Scientist: The target is phosphoglucosamine mutase from Methanobacteriaceae, possibly just one domain of it. The site takes in its C-terminal helix and parts of a neighboring helix, a strand and loops. The binder is a nanobody, and both chains are numbered sequentially, without an antibody scheme.

Target sequence: MEIISKEKKPLSILIEELPSYQSQKRKVECPDNRKEEIMEKIAEATCEFEVDTKDGVKIFTEEGWVIIRPSGTEPIFRCFAEAKNEEDAKKMAEWGISLVLEQLKS

Starting nanobody: QVQLQESGGGLVQPGGSLRLSCAASGSILLFPELGWYRQAPGKQRELVAAIESLGSTNYADSVKGRFTISRDNAKNTVYLQMNSLKPEDTAVYYCTASSFPRGRTYWGQGTQVTVSS

Backbone model:
């Protein structure tokens, strides 16, 4: 469910061409005992970006952002991306999940 | 920032093969798209091949079936296998890495490929 249905909608009415944000989600299987190691390696590999590691690794770009985090309840990693257009959101989500897939090879 | 260094260009006869390599100074995993462009004398630079993070590839129509882009993440290297080369493939070939934000593209110095008798 989008938070868009809240109070910020009046602002969107005043902005004549507010772009619709697009989201993309990906997931990949990951053994629970690998999750902490993989998160640490992704944080190290992405240190050149503007990141927030409070809840997974959230990487900020000019197009939007992508977050990579392990599931607390399932043996998976999740990757969620949001951007102003679908192509950027898709590329960011695929890039984010590729970082997990690369670590799983080892 | 990343520095890209191409190698493997040279002179080859029509029908021959070359394998171009592009060594990156850092992790190629940080780039959602890696690619090869080429520029022949007097012509505009054109996309030859691109490879995205999950391995999806895109090729110019003129090279489909003859060229293959690939990557070795452990070696931070991008490759272009060029088979069945034609004189029309003569150009300087440039390795590229595209980062966020979109449109930020890093370029190598280029490597000359010449296909002639």
């Amino acid at each position: 469910m989008e938070i868009i249905s809240k109070e910020k909608k009046p602002l969107s009415i005043l902005i004549e061409e507010l772009p619709s944000y697009q989201s993309q989600k990906r997931k990949v299987e990951c053994p629970d005992n690998r999750k902490e190691e993989i998160m640490e390696k992704i944080a190290e590999a992405t240190c050149e970006f503007e990141v927030d590691t409070k809840d997974g690794v959230k990487i900020f770009t000019e197009e939007g952002w992508v977050i990579i985090r392990p599931s607390g309840t399932e043996p998976i990693f999740r990757c969620f991306a949001e951007a102003k257009n679908e192509e950027d959101a898709k590329k960011m989500a695929e890039w984010g999940i590729s970082l997990v897939l690369e670590q799983l090879k080892s | 920032q990343v520095q890209l260094q191409e190698s493997g260009g040279g002179l080859v006869q029509p029908g021959g093969s070359l394998r171009l390599s592009c060594a990156a100074s850092g992790s190629i995993l940080l780039f959602p798209e890696l690619g090869w462009y080429r520029q022949a004398p007097g012509k505009q630079r054109e996309l030859v091949a691109a490879i995205e993070s999950l391995g999806s590839t895109n090729y110019a129509d003129s090279v489909k079936g003859r060229f293959t882009i690939s990557r070795d993440n452990a070696k931070n290297t991008v490759y272009l296998q060029m088979n069945s080369l034609k004189p029309e493939d003569t150009a300087v070939y440039y390795c590229t890495a595209s980062s966020f934000p979109r449109g930020r593209t890093y370029w190598g110095q280029g490597t000359q490929v010449t296909v002639s008798s």

Colleague: All the structures and outcomes here are computed predictions, and none is an experimental measurement.

Scientist: The first round is Leu54His, in CDR2. The leucine lies against Glu94, Ile97 and Ser98 on the target's C-terminal helix. What happens?

Colleague: It gives a large predicted loss, and the nanobody can't be placed reliably. A polar ring is probably a poor substitute for leucine's hydrocarbon surface. The starting sequence remains our working design, the best so far.

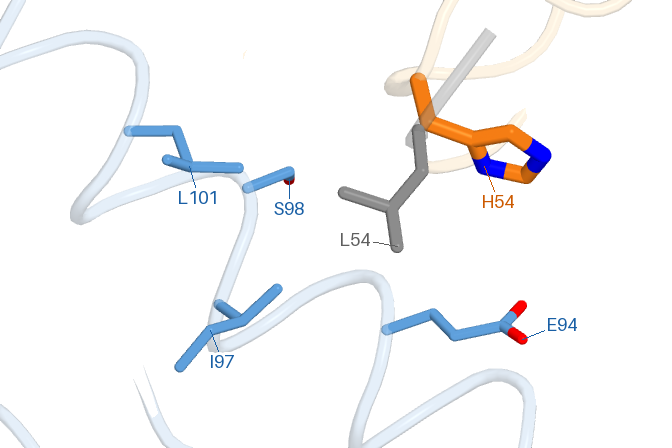
Leu54His, with the old side chain gray, the new one orange, and target Glu94, Ile97, Ser98 and Leu101 blue. These views use one predicted model apiece and draw its polar contacts as dashes; a bond that most other predictions lack is treated as absent in the text.

Scientist: What about Glu52Ser + Phe100Ile? Glu52 in CDR2 sits near the like-charged target Glu94, while Phe100 in CDR3 touches target Thr61, Glu63, Met92 and Trp95.

Colleague: Predicted binding is weaker, so both are dropped. Ser52 makes no lasting contact, and Ile100 meets target Thr61, Lys91 and Met92. Binder Pro101 gains packing, but binder Arg102 loses its salt bridge to target Asp88. That may outweigh any relief of charge repulsion, though neither mutation can be blamed alone.

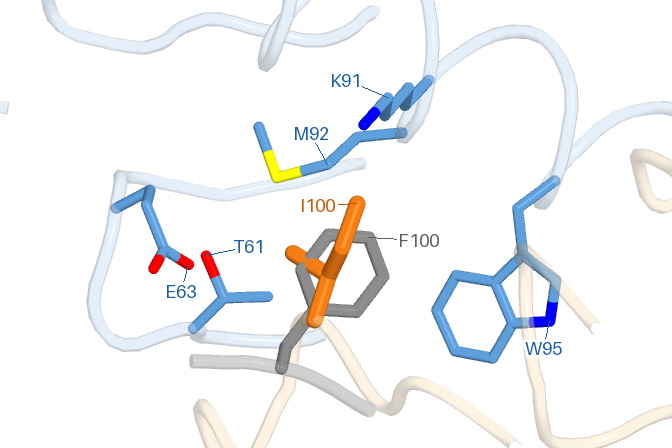
Phe100Ile with target Thr61, Glu63, Lys91, Met92 and Trp95.

Scientist: And Ser56Thr, at a CDR2 position with no consistent target contact?

Colleague: It is predicted to be neutral and isn't kept. Threonine doesn't engage the target either, which probably explains the result, although binder Pro101 picks up contact with target Glu63.

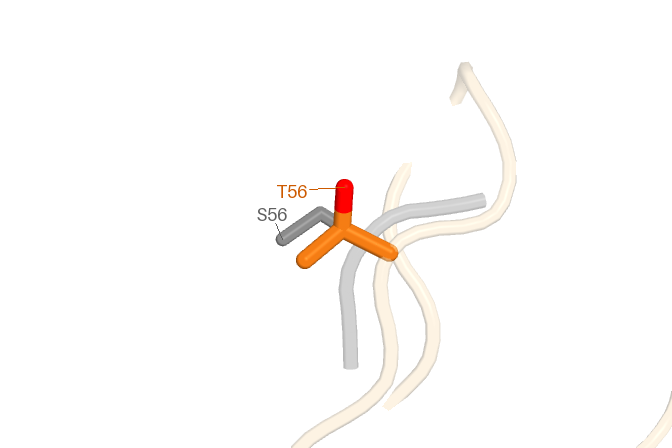
Ser56Thr, with no target residue near enough to be drawn.

Scientist: Leu54Phe puts an aromatic ring where leucine meets target Glu94, Ile97 and Ser98. How does it fare?

Colleague: It is predicted to diminish binding greatly, so leucine stays. Phenylalanine keeps those partners and also reaches target Leu101, so the contacts alone don't explain the loss. Perhaps a flat, rigid ring fits this helix surface poorly.

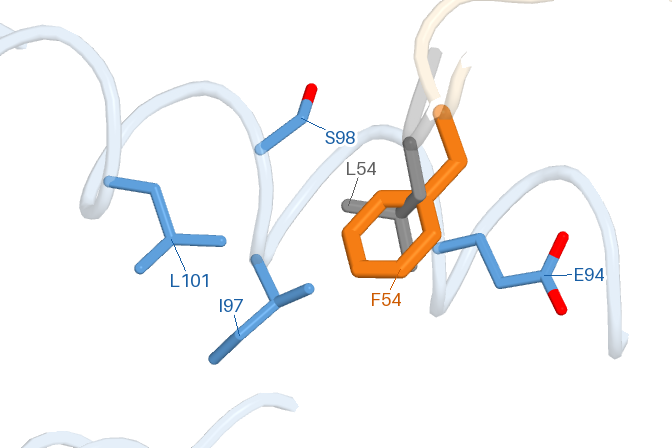
Leu54Phe beside target Glu94, Ile97, Ser98 and Leu101.

Scientist: What does Leu54Lys do in place of the same leucine, next to target Glu94 and Ile97?

Colleague: Predicted binding is far weaker, and no dependable binding arrangement emerges. Despite the nearby glutamate, this spot seems to need nonpolar packing more than an opposite charge. The working design is unchanged.

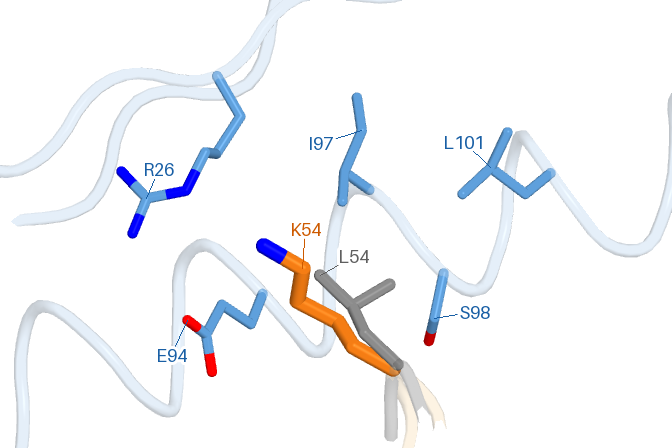
Leu54Lys laid onto the earlier design's pose, with target Arg26, Glu94, Ile97, Ser98 and Leu101.

Scientist: In CDR1, Leu29 rests on target Glu102, and its backbone hydrogen-bonds to target Trp95. What comes of Leu29Tyr?

Colleague: A predicted gain, and it enters the working design. Tyr29 lies against target Leu99 and Glu102 and hydrogen-bonds to target Gln103. The backbone bond to target Trp95 now comes from binder Leu30. Tyrosine plausibly suits this partly nonpolar, partly polar patch by offering both a ring and a hydroxyl.

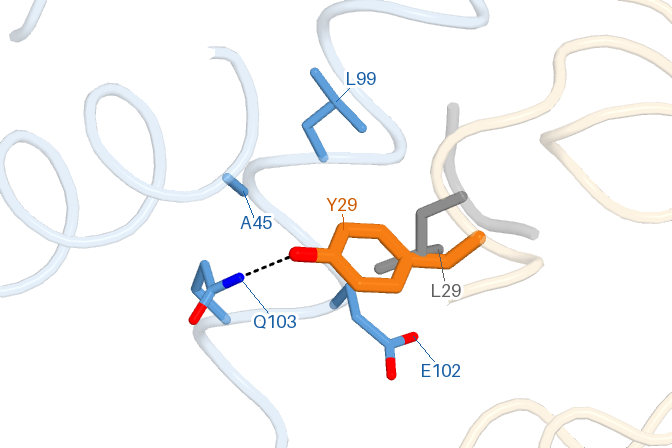
Leu29Tyr with target Ala45, Leu99, Glu102 and Gln103.

Scientist: Next is Arg102Lys in CDR3. In the current working design, the arginine only grazes target Glu62. What is the effect?

Colleague: It is predicted to boost binding and is carried forward. Lys102 packs against target Glu63, makes a backbone hydrogen bond to it, and forms a salt bridge with target Asp88. Arginine had those contacts in the starting design, so lysine may simply reach them more readily in this context.

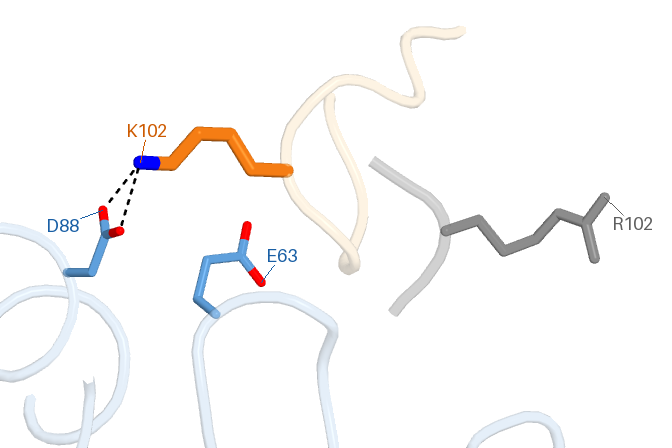
Arg102Lys, with the old binder laid onto the new pose, near target Glu63 and Asp88.

Scientist: How about Tyr29Leu, replacing the tyrosine that contacts target Leu99, Glu102 and Gln103?

Colleague: That reversal is predicted to be deleterious, so tyrosine stays. Leu29 still touches target Glu102 and takes back the bond to target Trp95 from binder Leu30, which also loses target Ala45. The contacts with target Leu99 and Gln103 disappear, supporting the idea that tyrosine's reach matters.

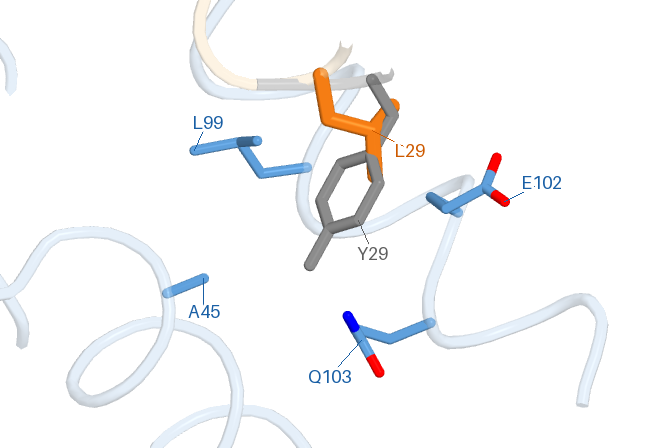
Tyr29Leu beside target Ala45, Leu99, Glu102 and Gln103.

Scientist: Ser53 in CDR2 sits against target Trp95. What does Ser53Gln give?

Colleague: A large predicted loss, and it is discarded. Glutamine touches target Glu94 and Ser98 as well as Trp95. The added contact may reflect crowding in a space better suited to a small residue.

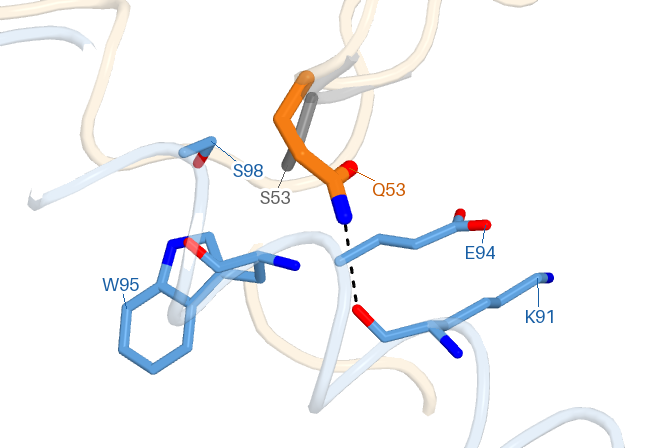
Ser53Gln with target Lys91, Glu94, Trp95 and Ser98.

Scientist: And Ser53Val, at that same contact with target Trp95?

Colleague: Predicted binding is weaker, though less severely than with glutamine. Valine also meets target Glu94, Trp95 and Ser98, while binder Leu30 loses target Ala45. Since both a polar and a nonpolar replacement lose ground, size is the likely problem. Serine remains.

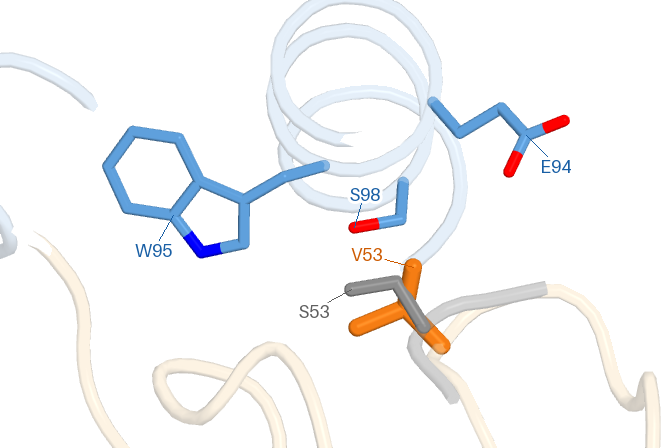
Ser53Val with target Glu94, Trp95 and Ser98.

Scientist: This round is Pro32Asn + Phe100Ile. Pro32 in CDR1 touches target Trp95, and Phe100 currently contacts target Phe49, Thr61, Glu63, Met92 and Trp95. What is the outcome?

Colleague: The pair is predicted to be beneficial, and both join the working design. Asn32 stays on target Trp95, and Ile100 fits against target Thr61, Lys91, Met92 and Trp95. Binder Pro101 gains target Phe49 and Trp95, binder Lys102 trades target Glu63 for Phe49, and binder Leu30 loses target Ala45. CDR3 seems to settle differently over the aromatic patch. Ile100 was also in the earlier pair that lost ground, and neither mutation appears alone, so the credit can't be divided.

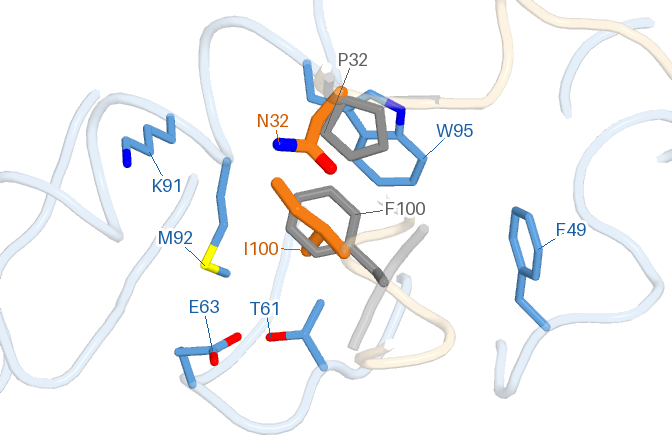
Pro32Asn + Phe100Ile with target Phe49, Thr61, Glu63, Lys91, Met92 and Trp95.

Scientist: With CDR3's Pro101 now against target Phe49 and Trp95, what does Pro101Phe do?

Colleague: It is predicted to diminish binding, so proline is retained. The ring keeps those partners and adds target Ile59, Thr61, Val66 and Met92. However, binder Ile100 loses target Thr61 and Trp95, and binder Leu54 loses target Ile97. The bulky side chain probably makes room for itself at the expense of packing elsewhere.

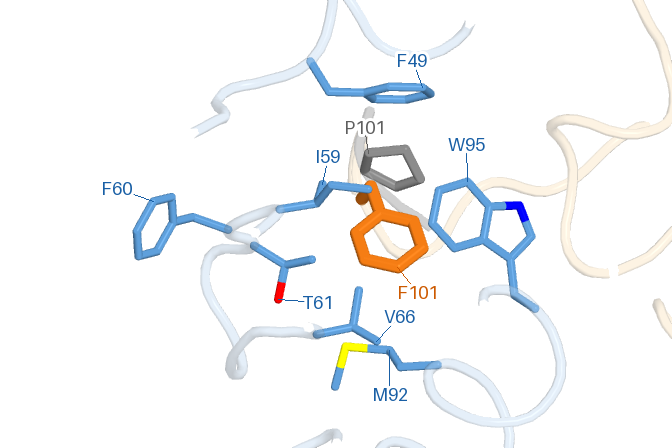
Pro101Phe among target Phe49, Ile59, Phe60, Thr61, Val66, Met92 and Trp95.

Scientist: What about Tyr29Asp? At this stage the tyrosine lies along target Leu99 and Glu102.

Colleague: Predicted binding is much weaker, with no trustworthy placement of the nanobody, and the mutation is dropped. Aspartate removes the ring and would bring a negative charge near target Glu102, and either could hurt.

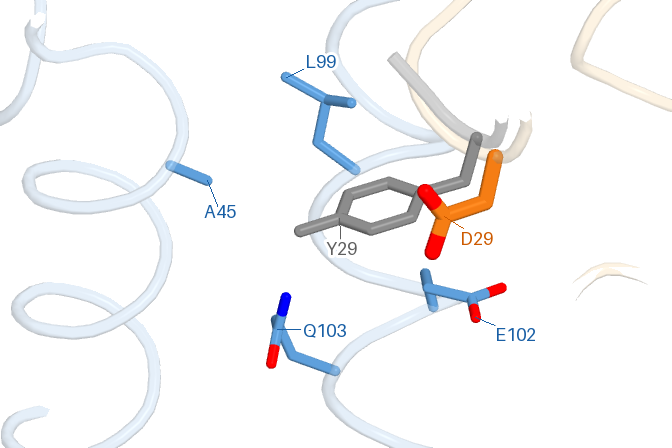
Tyr29Asp laid onto the earlier design's pose, with target Ala45, Leu99, Glu102 and Gln103.

Scientist: Gly103 in CDR3 just brushes target Glu62. How does Gly103Arg turn out?

Colleague: Predicted binding is essentially unchanged, so glycine stays. Arginine lies against target Glu62 and forms a salt bridge with it, while binder Ile100 loses target Trp95. These may cancel, or the charge pair may be worth little in competition with water.

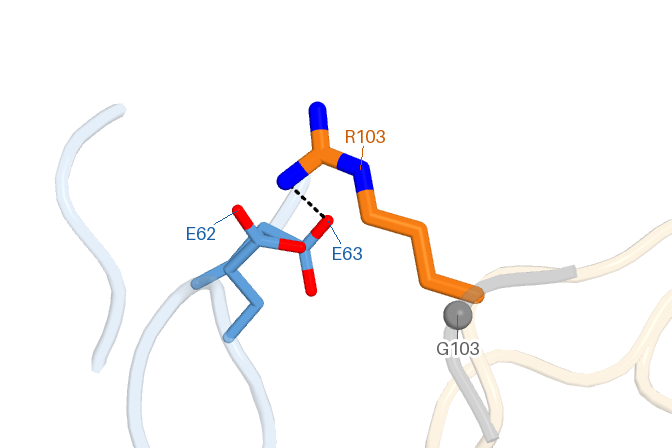
Gly103Arg near target Glu62 and Glu63.

Scientist: Tyr29His + Leu54Asp changes both the tyrosine on target Leu99 and Glu102 and the leucine on target Glu94, Ile97 and Ser98. What follows?

Colleague: A large predicted loss, with the complex too uncertain to read contacts from. Neither is kept. Aspartate near target Glu94 is a plausible cause, given the other results at binder position 54, but histidine's share is unknown.

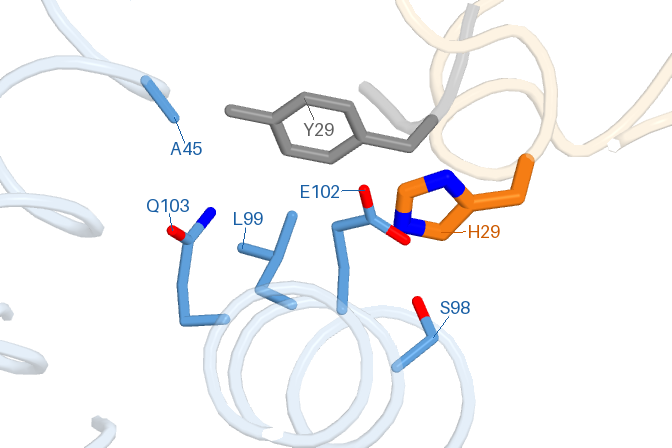
Tyr29His with target Ala45, Ser98, Leu99, Glu102 and Gln103.

Scientist: And Tyr29Trp + Ser53Arg? The tyrosine contacts target Leu99 and Glu102, while the serine now only skims target Glu94, Trp95 and Ser98.

Colleague: Together they are predicted to be strongly deleterious and are set aside. No reliable pose emerges. Arginine may crowd binder position 53, as glutamine and valine appear to, so this says little about tryptophan alone.

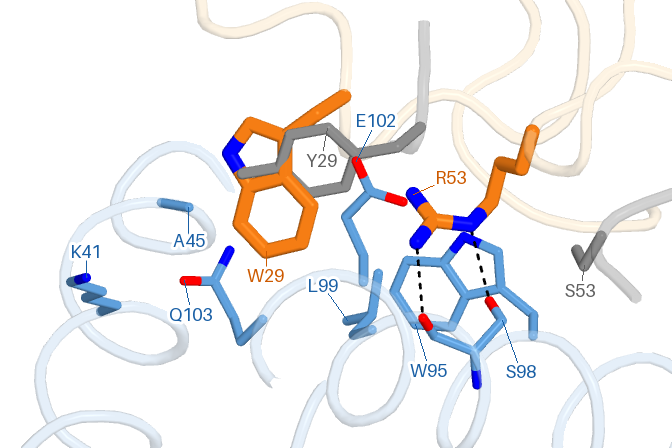
Tyr29Trp + Ser53Arg with target Lys41, Ala45, Trp95, Ser98, Leu99, Glu102 and Gln103.

Scientist: Lys102 in CDR3 now leans on target Phe49. What happens with Lys102Arg?

Colleague: It is predicted to be neutral, and lysine remains. Arginine keeps target Phe49 and adds packing and a salt bridge with target Glu48, to no clear advantage. Lysine's earlier edge probably depended on the previous arrangement of CDR3.

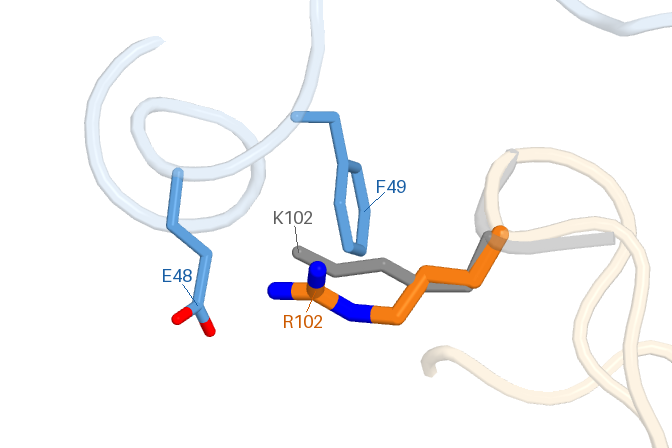
Lys102Arg beside target Glu48 and Phe49.

Scientist: What does Leu54Val do at the CDR2 contact with target Glu94, Ile97 and Ser98?

Colleague: It brings a predicted loss and isn't adopted. Valine keeps only target Glu94, although binder Ser53 gains contact with target Trp95. It seems too short to span the patch, but its aliphatic character may explain why it costs less than histidine, phenylalanine or lysine.

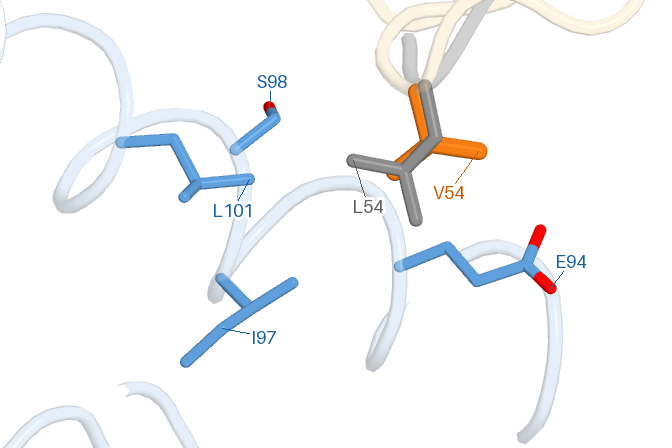
Leu54Val with target Glu94, Ile97, Ser98 and Leu101.

Scientist: Which design comes out best overall?

Colleague: The one carrying Leu29Tyr + Pro32Asn + Phe100Ile + Arg102Lys. Its predicted binding is far stronger than the starting nanobody's, and its interface is modelled with confidence.

Final nanobody: QVQLQESGGGLVQPGGSLRLSCAASGSIYLFNELGWYRQAPGKQRELVAAIESLGSTNYADSVKGRFTISRDNAKNTVYLQMNSLKPEDTAVYYCTASSIPKGRTYWGQGTQVTVSS

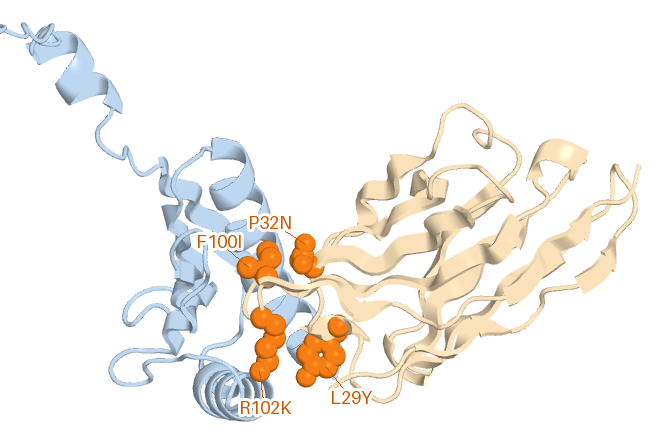
The whole final complex, with the target pale blue, the binder pale orange, and side chains that differ from the start as orange spheres.

Scientist: So what does this target want from a binder?

Colleague: The predictions favor closely fitted packing along its C-terminal helix. At binder position 54 they favor leucine, against target Glu94, Ile97 and Ser98. At binder position 29 they favor tyrosine, over target Leu99 and Glu102, and at 53 a residue as small as serine. Binder framework residue Asn73 also hydrogen-bonds to target Glu102, though its importance is untested.

Target Trp95 is the hub of the modelled interface, met by the binder's Leu30 backbone, Asn32, Ile100 and Pro101. Asn32 and Ile100 are favored as a pair, and compact proline is preferred to phenylalanine at 101. In that setting, lysine and arginine at binder position 102 serve about equally against target Phe49.

The predictions argue against charged, aromatic or shorter replacements at binder position 54, larger residues at 53, and aspartate at 29. They show no clear reward for added salt bridges to target Glu48 or Glu62, and they favor preserving the fit of the surrounding loops over enlarging a side chain to touch more of the target.